# Side-chain changes in a minibinder for a DUF5666 protein

The target is a DUF5666 domain-containing protein from Alphaproteobacteria.

Target sequence: MKYIAIIVLSLIWSVPSFAQHSHGSQKGPNGGQMEDVAGVEAELVTSGSTIMINVFDESKKPVSTKGFTGAALIAMGAGRETVTLAPSGENALKGEAKAPIAAGATITLTIKTADGKSGQAKFKK

Starting minibinder sequence: SDEEIDRLYARAQQLIMETDSPRVREYARYLSDPARYGGALTPRGRRRILEGMIRRLERERAELRARRARAAQ

Backbone model:
């Protein structure tokens, strides 16, 4: 029993590092900045006050966001706001800020995947 | 500094997402509208409130883990 539990923990602890730091910042399929986070690739797309995170695997194929949770910390000048992101569509997380997100804002994304992996990524609009 | 404040916000948010606590919604409301709760108007005030929230969240997570460990015995 101990060895079975250790093996399971090792597999869970051994988060695939294939997505970690593999490409750095790049543009995603919808033209947004793309970052590796929590074992997936996250694309930030903003429209006015709306934050959309589109989620993909390393091959740029959509990944289901069912069971994901997320949050975005938006920093604009001295102002700070944390926006809760909820699953939207098949492969996205969506939330609404109180005001339009200005150019130059820093957005720190936190994601927890359905299987419990979590991570953070920083975007600059 | 602004970078320190951003780290505290991000840490608090991560703990909220990792903690299965009835208080998570209360903490999340604070992070969405800190000005409503007074001392968040200054960087020192925001830091103090965030640090207090983080300590409470870490304690709740530790208590949950301890309860689960006892239940597994």
């Amino acid at each position: 029993m101990k060895y079975i539990a250790i093996i399971v923990l090792s597999l869970i602890w051994s988060v695939p590092s294939f997505a970690q730091h593999s490409h750095g910042s790049q543009k995603g399929p919808n033209g947004g900045q793309m970052e590796d986070v929590a074992g997936v690739e996250a694309e930030l797309v903003t429209s006015g006050s709306t934050i959309m995170i589109n989620v993909f695997d390393e091959s740029k194929k959509p990944v289901s966001t069912k069971g994901f949770t997320g949050a975005a910390l938006i920093a604009m000048g001295a102002g700070r706001e944390t926006v809760t992101l909820a699953p939207s569509g098949e492969n996205a997380l969506k939330g609404e800020a109180k005001a339009p997100i200005a150019a130059g804002a820093t957005i720190t994304l936190t994601i927890k995947t359905a299987d419990g992996k979590s991570g953070q990524a920083k975007f600059k609009k | 500094s602004d970078e320190e404040i951003d780290r505290l916000y991000a840490r608090a948010q991560q703990l909220i997402m990792e903690t299965d606590s009835p208080r998570v919604r209360e903490y999340a409301r604070y992070l969405s509208d800190p000005a409503r709760y007074g001392g968040a108007l200054t960087p020192r005030g925001r830091r103090r409130i965030l640090e207090g929230m983080i300590r409470r969240l870490e304690r709740e997570r530790a208590e949950l883990r301890a309860r689960r460990a006892r239940a597994a015995q």

Every structure and every verdict on binding here comes from computation, not from experiment.

## Design 1: M17T

Met17, in the binder's first helix, becomes a shorter, polar threonine. The starting design is the incumbent, or best so far, but it cannot be placed reliably on the target, so the partners of Met17 are unknown.

The variant ranks lower. Its placement is also uncertain, leaving no contacts to explain the result.

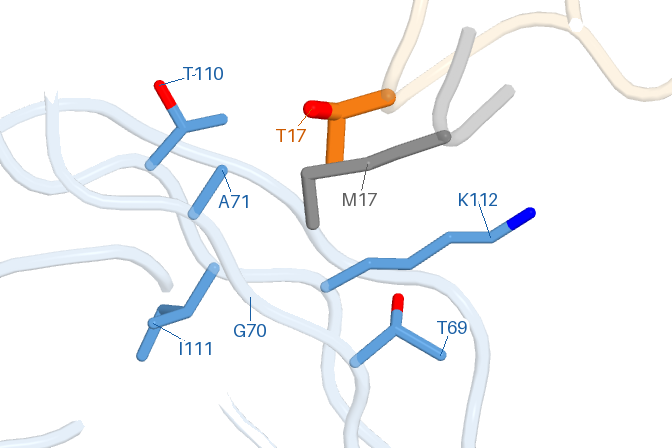
M17T, with the old side chain in gray, the new one in orange, and target residues including Thr69, Thr110 and Ile111 in blue. These views use one predicted model apiece and draw its polar contacts as dashes; the text goes by what most predictions agree on, which may be fewer bonds.

## Design 2: D6W

A bulky tryptophan replaces the binder's Asp6, another first-helix residue whose contacts cannot be assigned.

Predicted binding is reduced, and Asp6 stays. No dependable binding mode emerges, which suggests that a large aromatic surface here is not enough to anchor the binder.

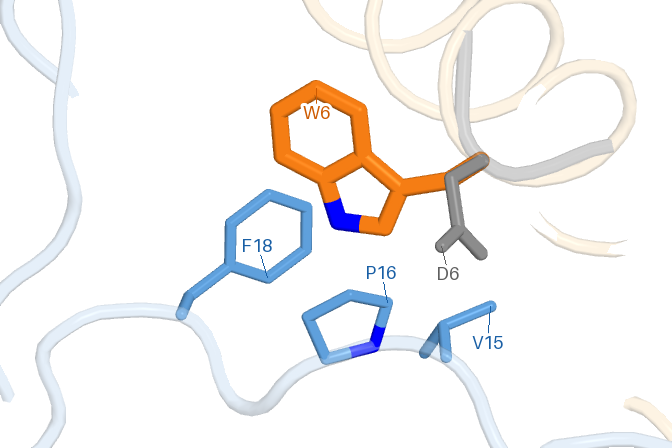
D6W near target Val15, Pro16 and Phe18, with the old binder laid onto the new pose.

## Design 3: M17R

The binder's Met17, still without known partners, becomes a long, positively charged arginine.

Computed binding goes down, and the placement remains unresolved. Both polar replacements trail methionine, hinting that this position prefers a nonpolar side chain.

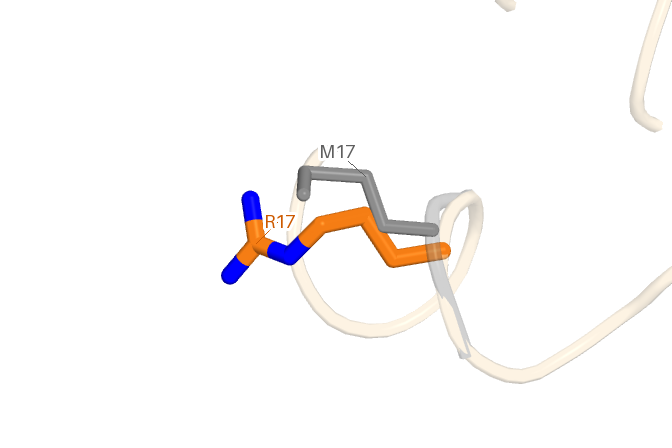
M17R, with the old binder laid onto the new pose and no target residue near enough to draw.

## Design 4: E26P

Proline replaces Glu26 in the binder's second helix, removing a negative charge that has no assignable target partner.

The modelled interface improves, and this design becomes the incumbent. The binder now has a well-defined position, with its Asp6 and Tyr9 against Leu73 and Arg80 on the target's strands. Pro26 itself makes no consistent contact, so the benefit is probably indirect. Proline restricts the backbone and may favor a helix arrangement that fits the target.

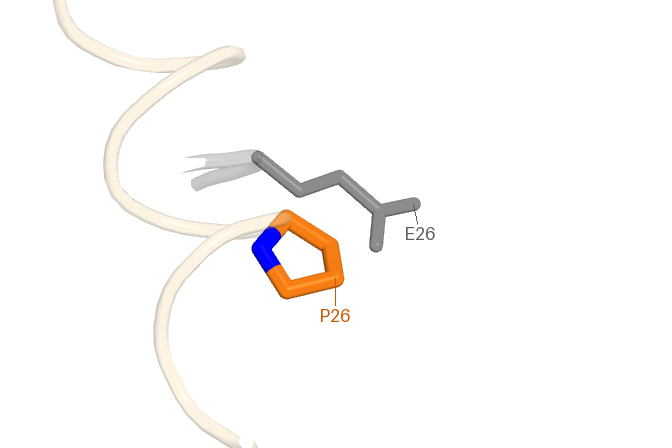
E26P, with no target residue close enough to be shown.

## Design 5: D6E

The binder's Asp6 rests against target Leu73 and Arg80 and forms a salt bridge with the arginine. Glutamate keeps the charge and adds one methylene group.

The change is predicted to diminish binding and is dropped. The binder no longer settles into a clear position, perhaps because the longer side chain carries its carboxylate past the best spot for the salt bridge.

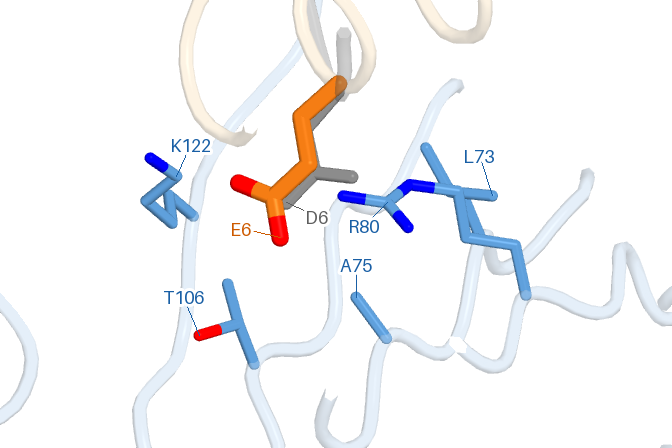
D6E among target residues including Leu73, Arg80 and Lys122.

## Design 6: L31S

Leu31, in the binder's second helix, hydrogen-bonds through its backbone to target Thr82, including to that residue's own backbone. It becomes serine.

The modelled interface deteriorates, so Leu31 is retained. The variant has no reliable placement. Because serine offers the same backbone groups, the leucine side chain probably helps to hold them in position, possibly by packing within the binder.

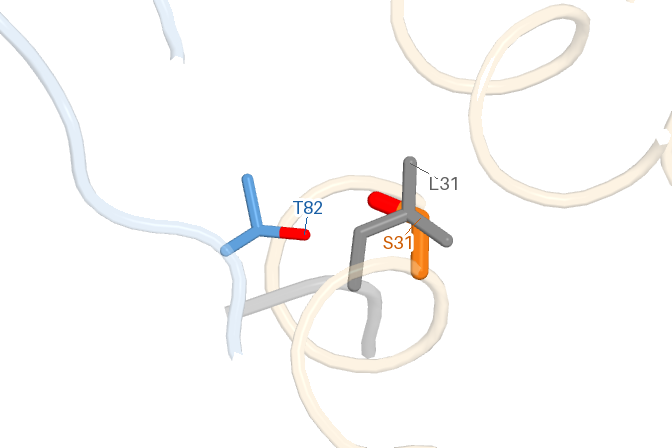
L31S beside target Thr82.

## Design 7: D6E and S32T

Glutamate again replaces the binder's Asp6, the partner of target Leu73 and Arg80. In the binder's second helix, Ser32, which only grazes target Glu81 and Thr82, becomes threonine.

This pair ranks lower than the incumbent and is set aside. The binding mode becomes uncertain, as it does with D6E alone. Threonine fails to rescue that change, but its own effect is not isolated.

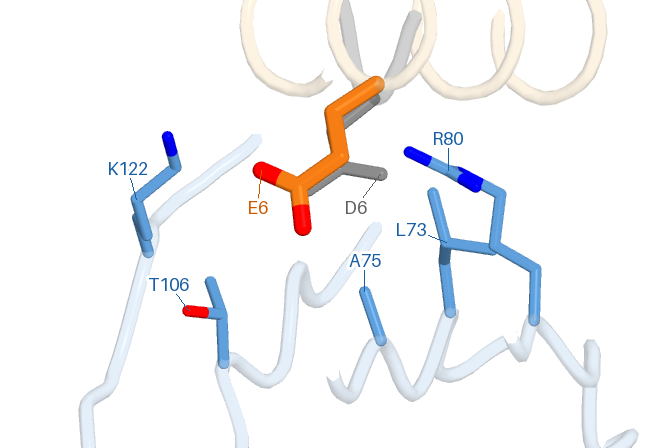
The D6E change of this pair, with target residues including Leu73, Ala75 and Arg80.

## Design 8: P34K

Pro34, in the binder's third helix, lightly brushes target Arg80. Lysine takes its place.

Predicted binding is reduced, and the proline stays. The variant cannot be positioned with confidence. Lysine may be repelled by the target's arginine, or the binder may need proline's rigidity at this point.

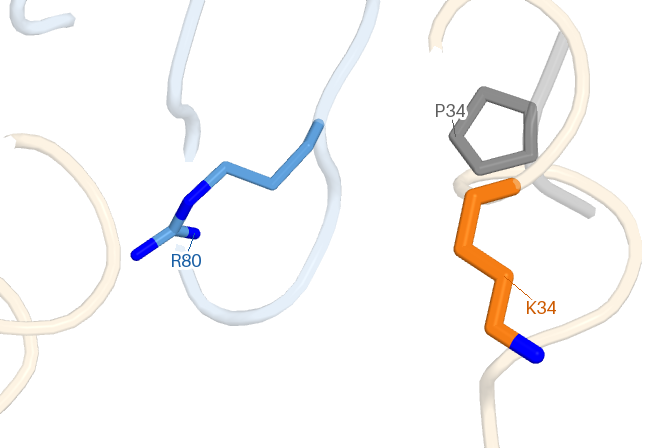
P34K next to target Arg80.

## Design 9: R11P

Proline replaces Arg11, which lies within the binder's first helix and makes only marginal contact with target Gln120.

Computed binding goes down sharply, and the change is discarded. No clear binding mode survives. Losing so faint a contact is an unlikely cause. More plausibly, proline, which lacks a backbone amide hydrogen, disrupts the helix that presents binder Asp6 and Tyr9.

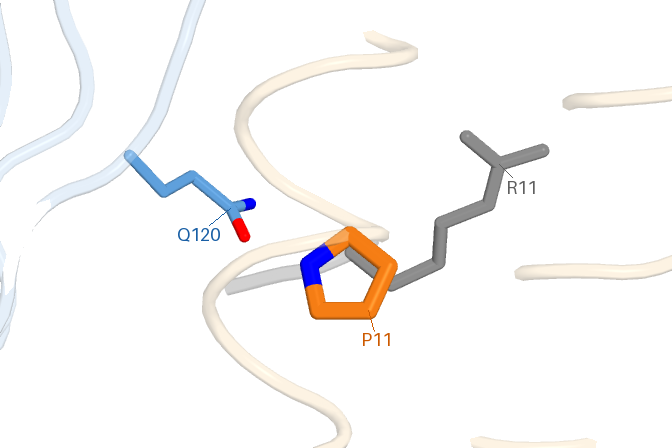
R11P and target Gln120, with the variant laid onto the earlier design's pose.

## Design 10: Y9F

The binder's Tyr9 lies against target Leu73 and Arg80. Phenylalanine keeps the ring and removes the hydroxyl.

This change is predicted to boost binding and joins E26P in the incumbent. Phe9 keeps both partners, while contacts around target Arg80 shift. Binder Pro34 now packs against it, binder Asp6 ceases to, and binder Arg46 brings a like charge close. The less polar ring may suit the neighboring leucine well enough to outweigh that repulsion.

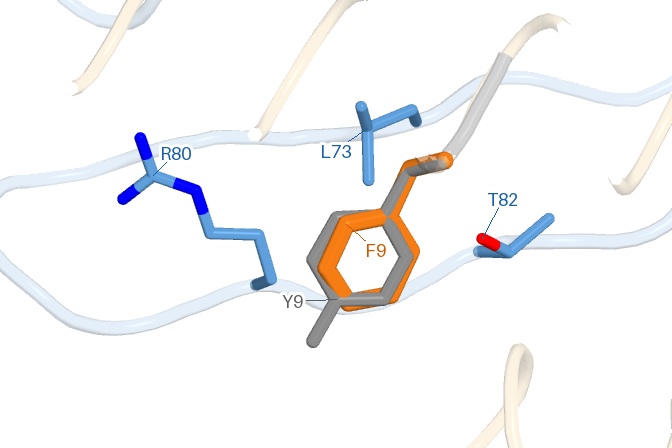
Y9F with target Leu73, Arg80 and Thr82.

## Design 11: E3N

Glu3, near the start of the binder's first helix, just reaches target Lys122. It becomes a neutral asparagine.

Predicted binding is essentially unchanged, so the incumbent keeps Glu3. Asn3 forms a hydrogen bond to the lysine, but this may merely replace a weak charge attraction.

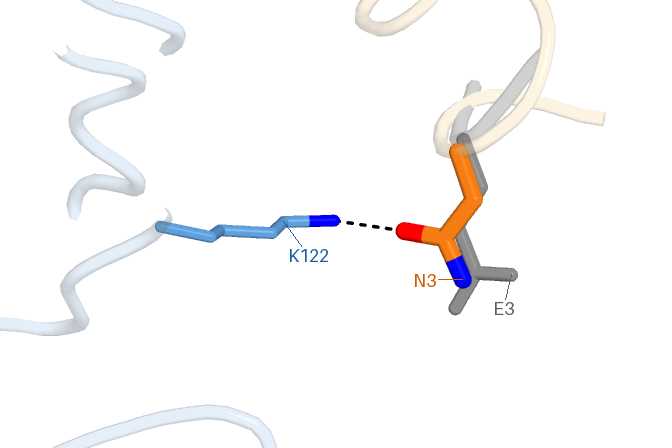
E3N beside target Lys122.

## Design 12: A10I

Ala10, in the binder's first helix, sits against target Gln120 and hydrogen-bonds to it through the backbone. It becomes a larger, branched isoleucine.

Computed binding goes up, and A10I is carried forward. Ile10 contacts target Leu73 and Thr108 as well as Gln120. Its backbone hydrogen bond disappears, as do those from binder Gln14 to target Ser118 and Gln120 and from binder Glu18 to target Ser118. Broader nonpolar packing appears to be worth more than these polar links, for which water can compete.

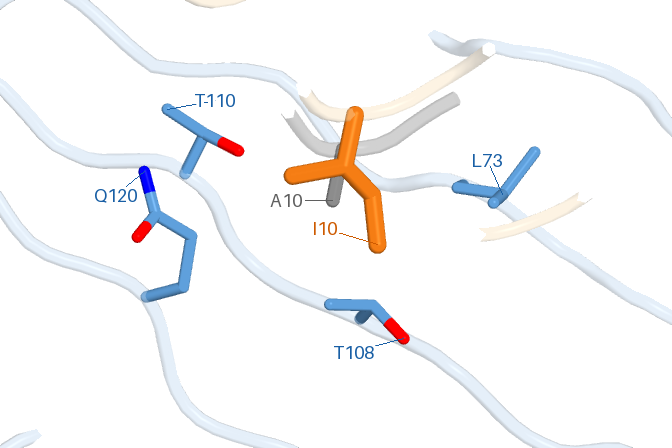
A10I with target Leu73, Thr108, Thr110 and Gln120.

## Design 13: Q13A

Gln13 extends from the binder's first helix onto target Ala71 and Thr82. Alanine trims it to a methyl group.

The modelled interface deteriorates markedly, and Gln13 is kept. Ala13 scarcely reaches either partner. Binder Ile10 also loses its packing with target Gln120, and binder Met17 with target Thr110, which binder Gln14 contacts instead. Glutamine's length seems both to fill a gap and to seat the surrounding helix.

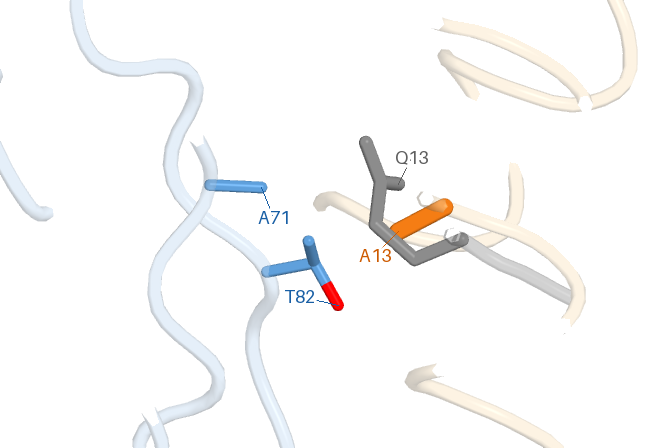
Q13A opposite target Ala71 and Thr82.

## Design 14: A28Q and S32A

Both changes lie in the binder's second helix. Ala28, which has no persistent target contact, becomes glutamine. Ser32, which skims target Glu81, Thr82 and Lys98, becomes alanine.

The design ranks higher, and both changes enter the incumbent. Gln28 lightly touches target Thr82 and Thr84, while Ala32 keeps the serine's faint contacts. In the adjoining binder loop, Asp33 gains a salt bridge with target Lys98. That bridge may explain the gain, but neither change can be credited separately.

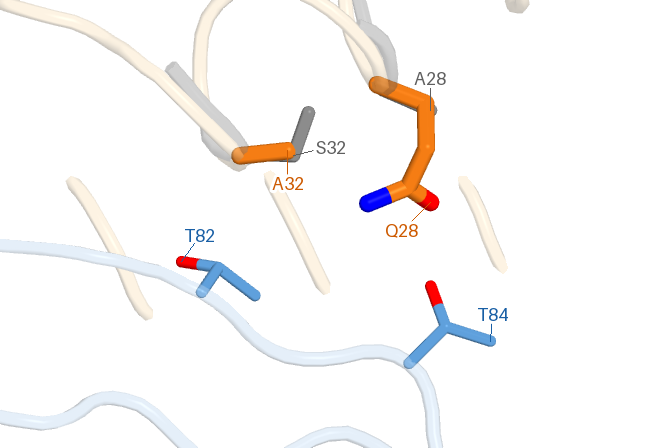
S32A and A28Q with target Thr82 and Thr84.

## Design 15: I10L

The binder's Ile10, nestled against target Leu73, Thr108 and Gln120, becomes its isomer leucine.

Predicted binding stays about level, and Ile10 remains. Leu10 still packs against target Leu73 and Thr108, but trades the packing on Gln120 for a backbone hydrogen bond. Nonpolar bulk seems to matter more here than where the side chain branches.

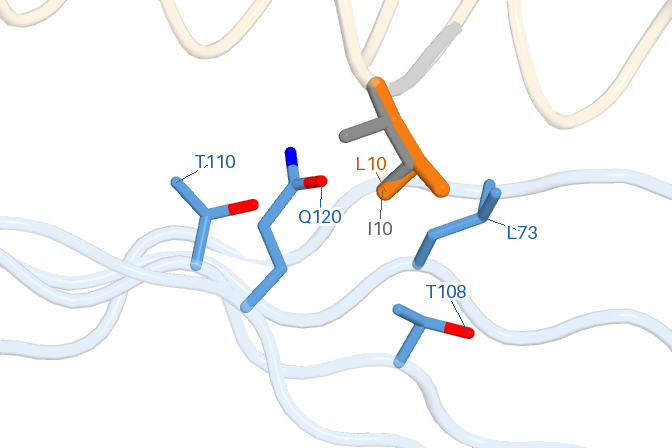
I10L with target Leu73, Thr108, Thr110 and Gln120.

## Design 16: D6Y and F9E

In the incumbent, binder Asp6 and Phe9 both press against target Leu73 and Arg80, and the aspartate forms its salt bridge. Changing them to tyrosine and glutamate exchanges the acidic and aromatic positions.

The design ranks far lower and is not kept. It has no trustworthy placement. The site probably needs the acid and the ring in their original arrangement, although the loss cannot be divided between the two changes.

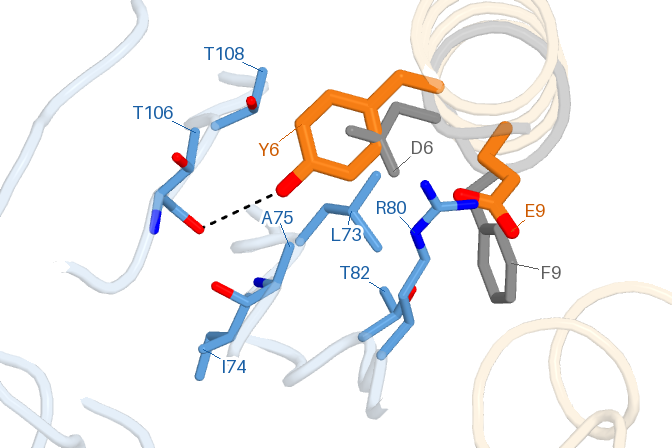
D6Y and F9E with target residues including Leu73, Arg80, Thr82 and Thr108.

## Design 17: F9R

Arginine replaces the binder's Phe9, whose ring lies against target Leu73 and Arg80.

Predicted binding is greatly reduced, and Phe9 stays. The binder loses its defined position. A likely reason is that arginine gives up the ring's nonpolar packing while placing a positive charge beside the target's own.

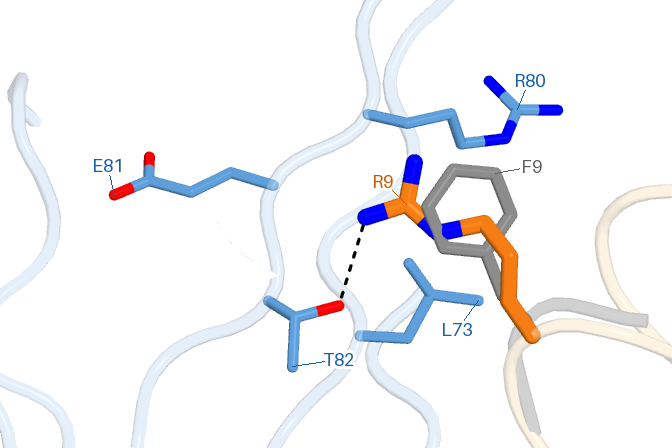
F9R with target Leu73, Arg80, Glu81 and Thr82.

## The final design

Design 14 is the best overall, carrying Y9F, A10I, E26P, A28Q and S32A. It ranks far higher than the start, and its interface is predicted with confidence.

Final sequence: SDEEIDRLFIRAQQLIMETDSPRVRPYQRYLADPARYGGALTPRGRRRILEGMIRRLERERAELRARRARAAQ

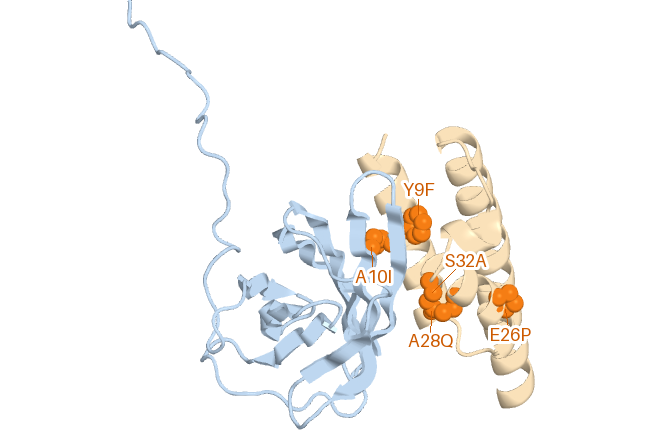
The whole final complex, with the target in pale blue, the binder in pale orange, and side chains that differ from the start as orange spheres.

## What this target wants from a binder

The predictions favor a helix laid against the target's strands, with nonpolar groups at target Leu73 and acids at target Arg80. Binder Asp2 and Asp6 both form salt bridges with that arginine, and position 6 prefers aspartate to glutamate. Binder position 9 favors a nonpolar ring, and position 10 isoleucine or leucine. Farther along, binder Gln13 supplies the reach to target Ala71 and Thr82, while binder Met17 covers target Thr69, Thr110 and Ile111.

Beyond this helix, the backbone of binder Leu31 hydrogen-bonds to target Thr82, binder Asp33 pairs with target Lys98, and binder Pro34 rests on target Arg80. Binder Arg46 adds a hydrogen bond to the backbone of target Ala78. The predictions also favor binder Pro26 and the combination of Gln28 and Ala32, probably for indirect reasons.

Within the binder, they argue against proline in the middle of the first helix, alanine at position 13, serine at position 31, and positive charge at positions 9 and 34, beside target Arg80. Polar replacements for binder Met17 also look unfavorable, though that evidence comes only from designs of uncertain placement.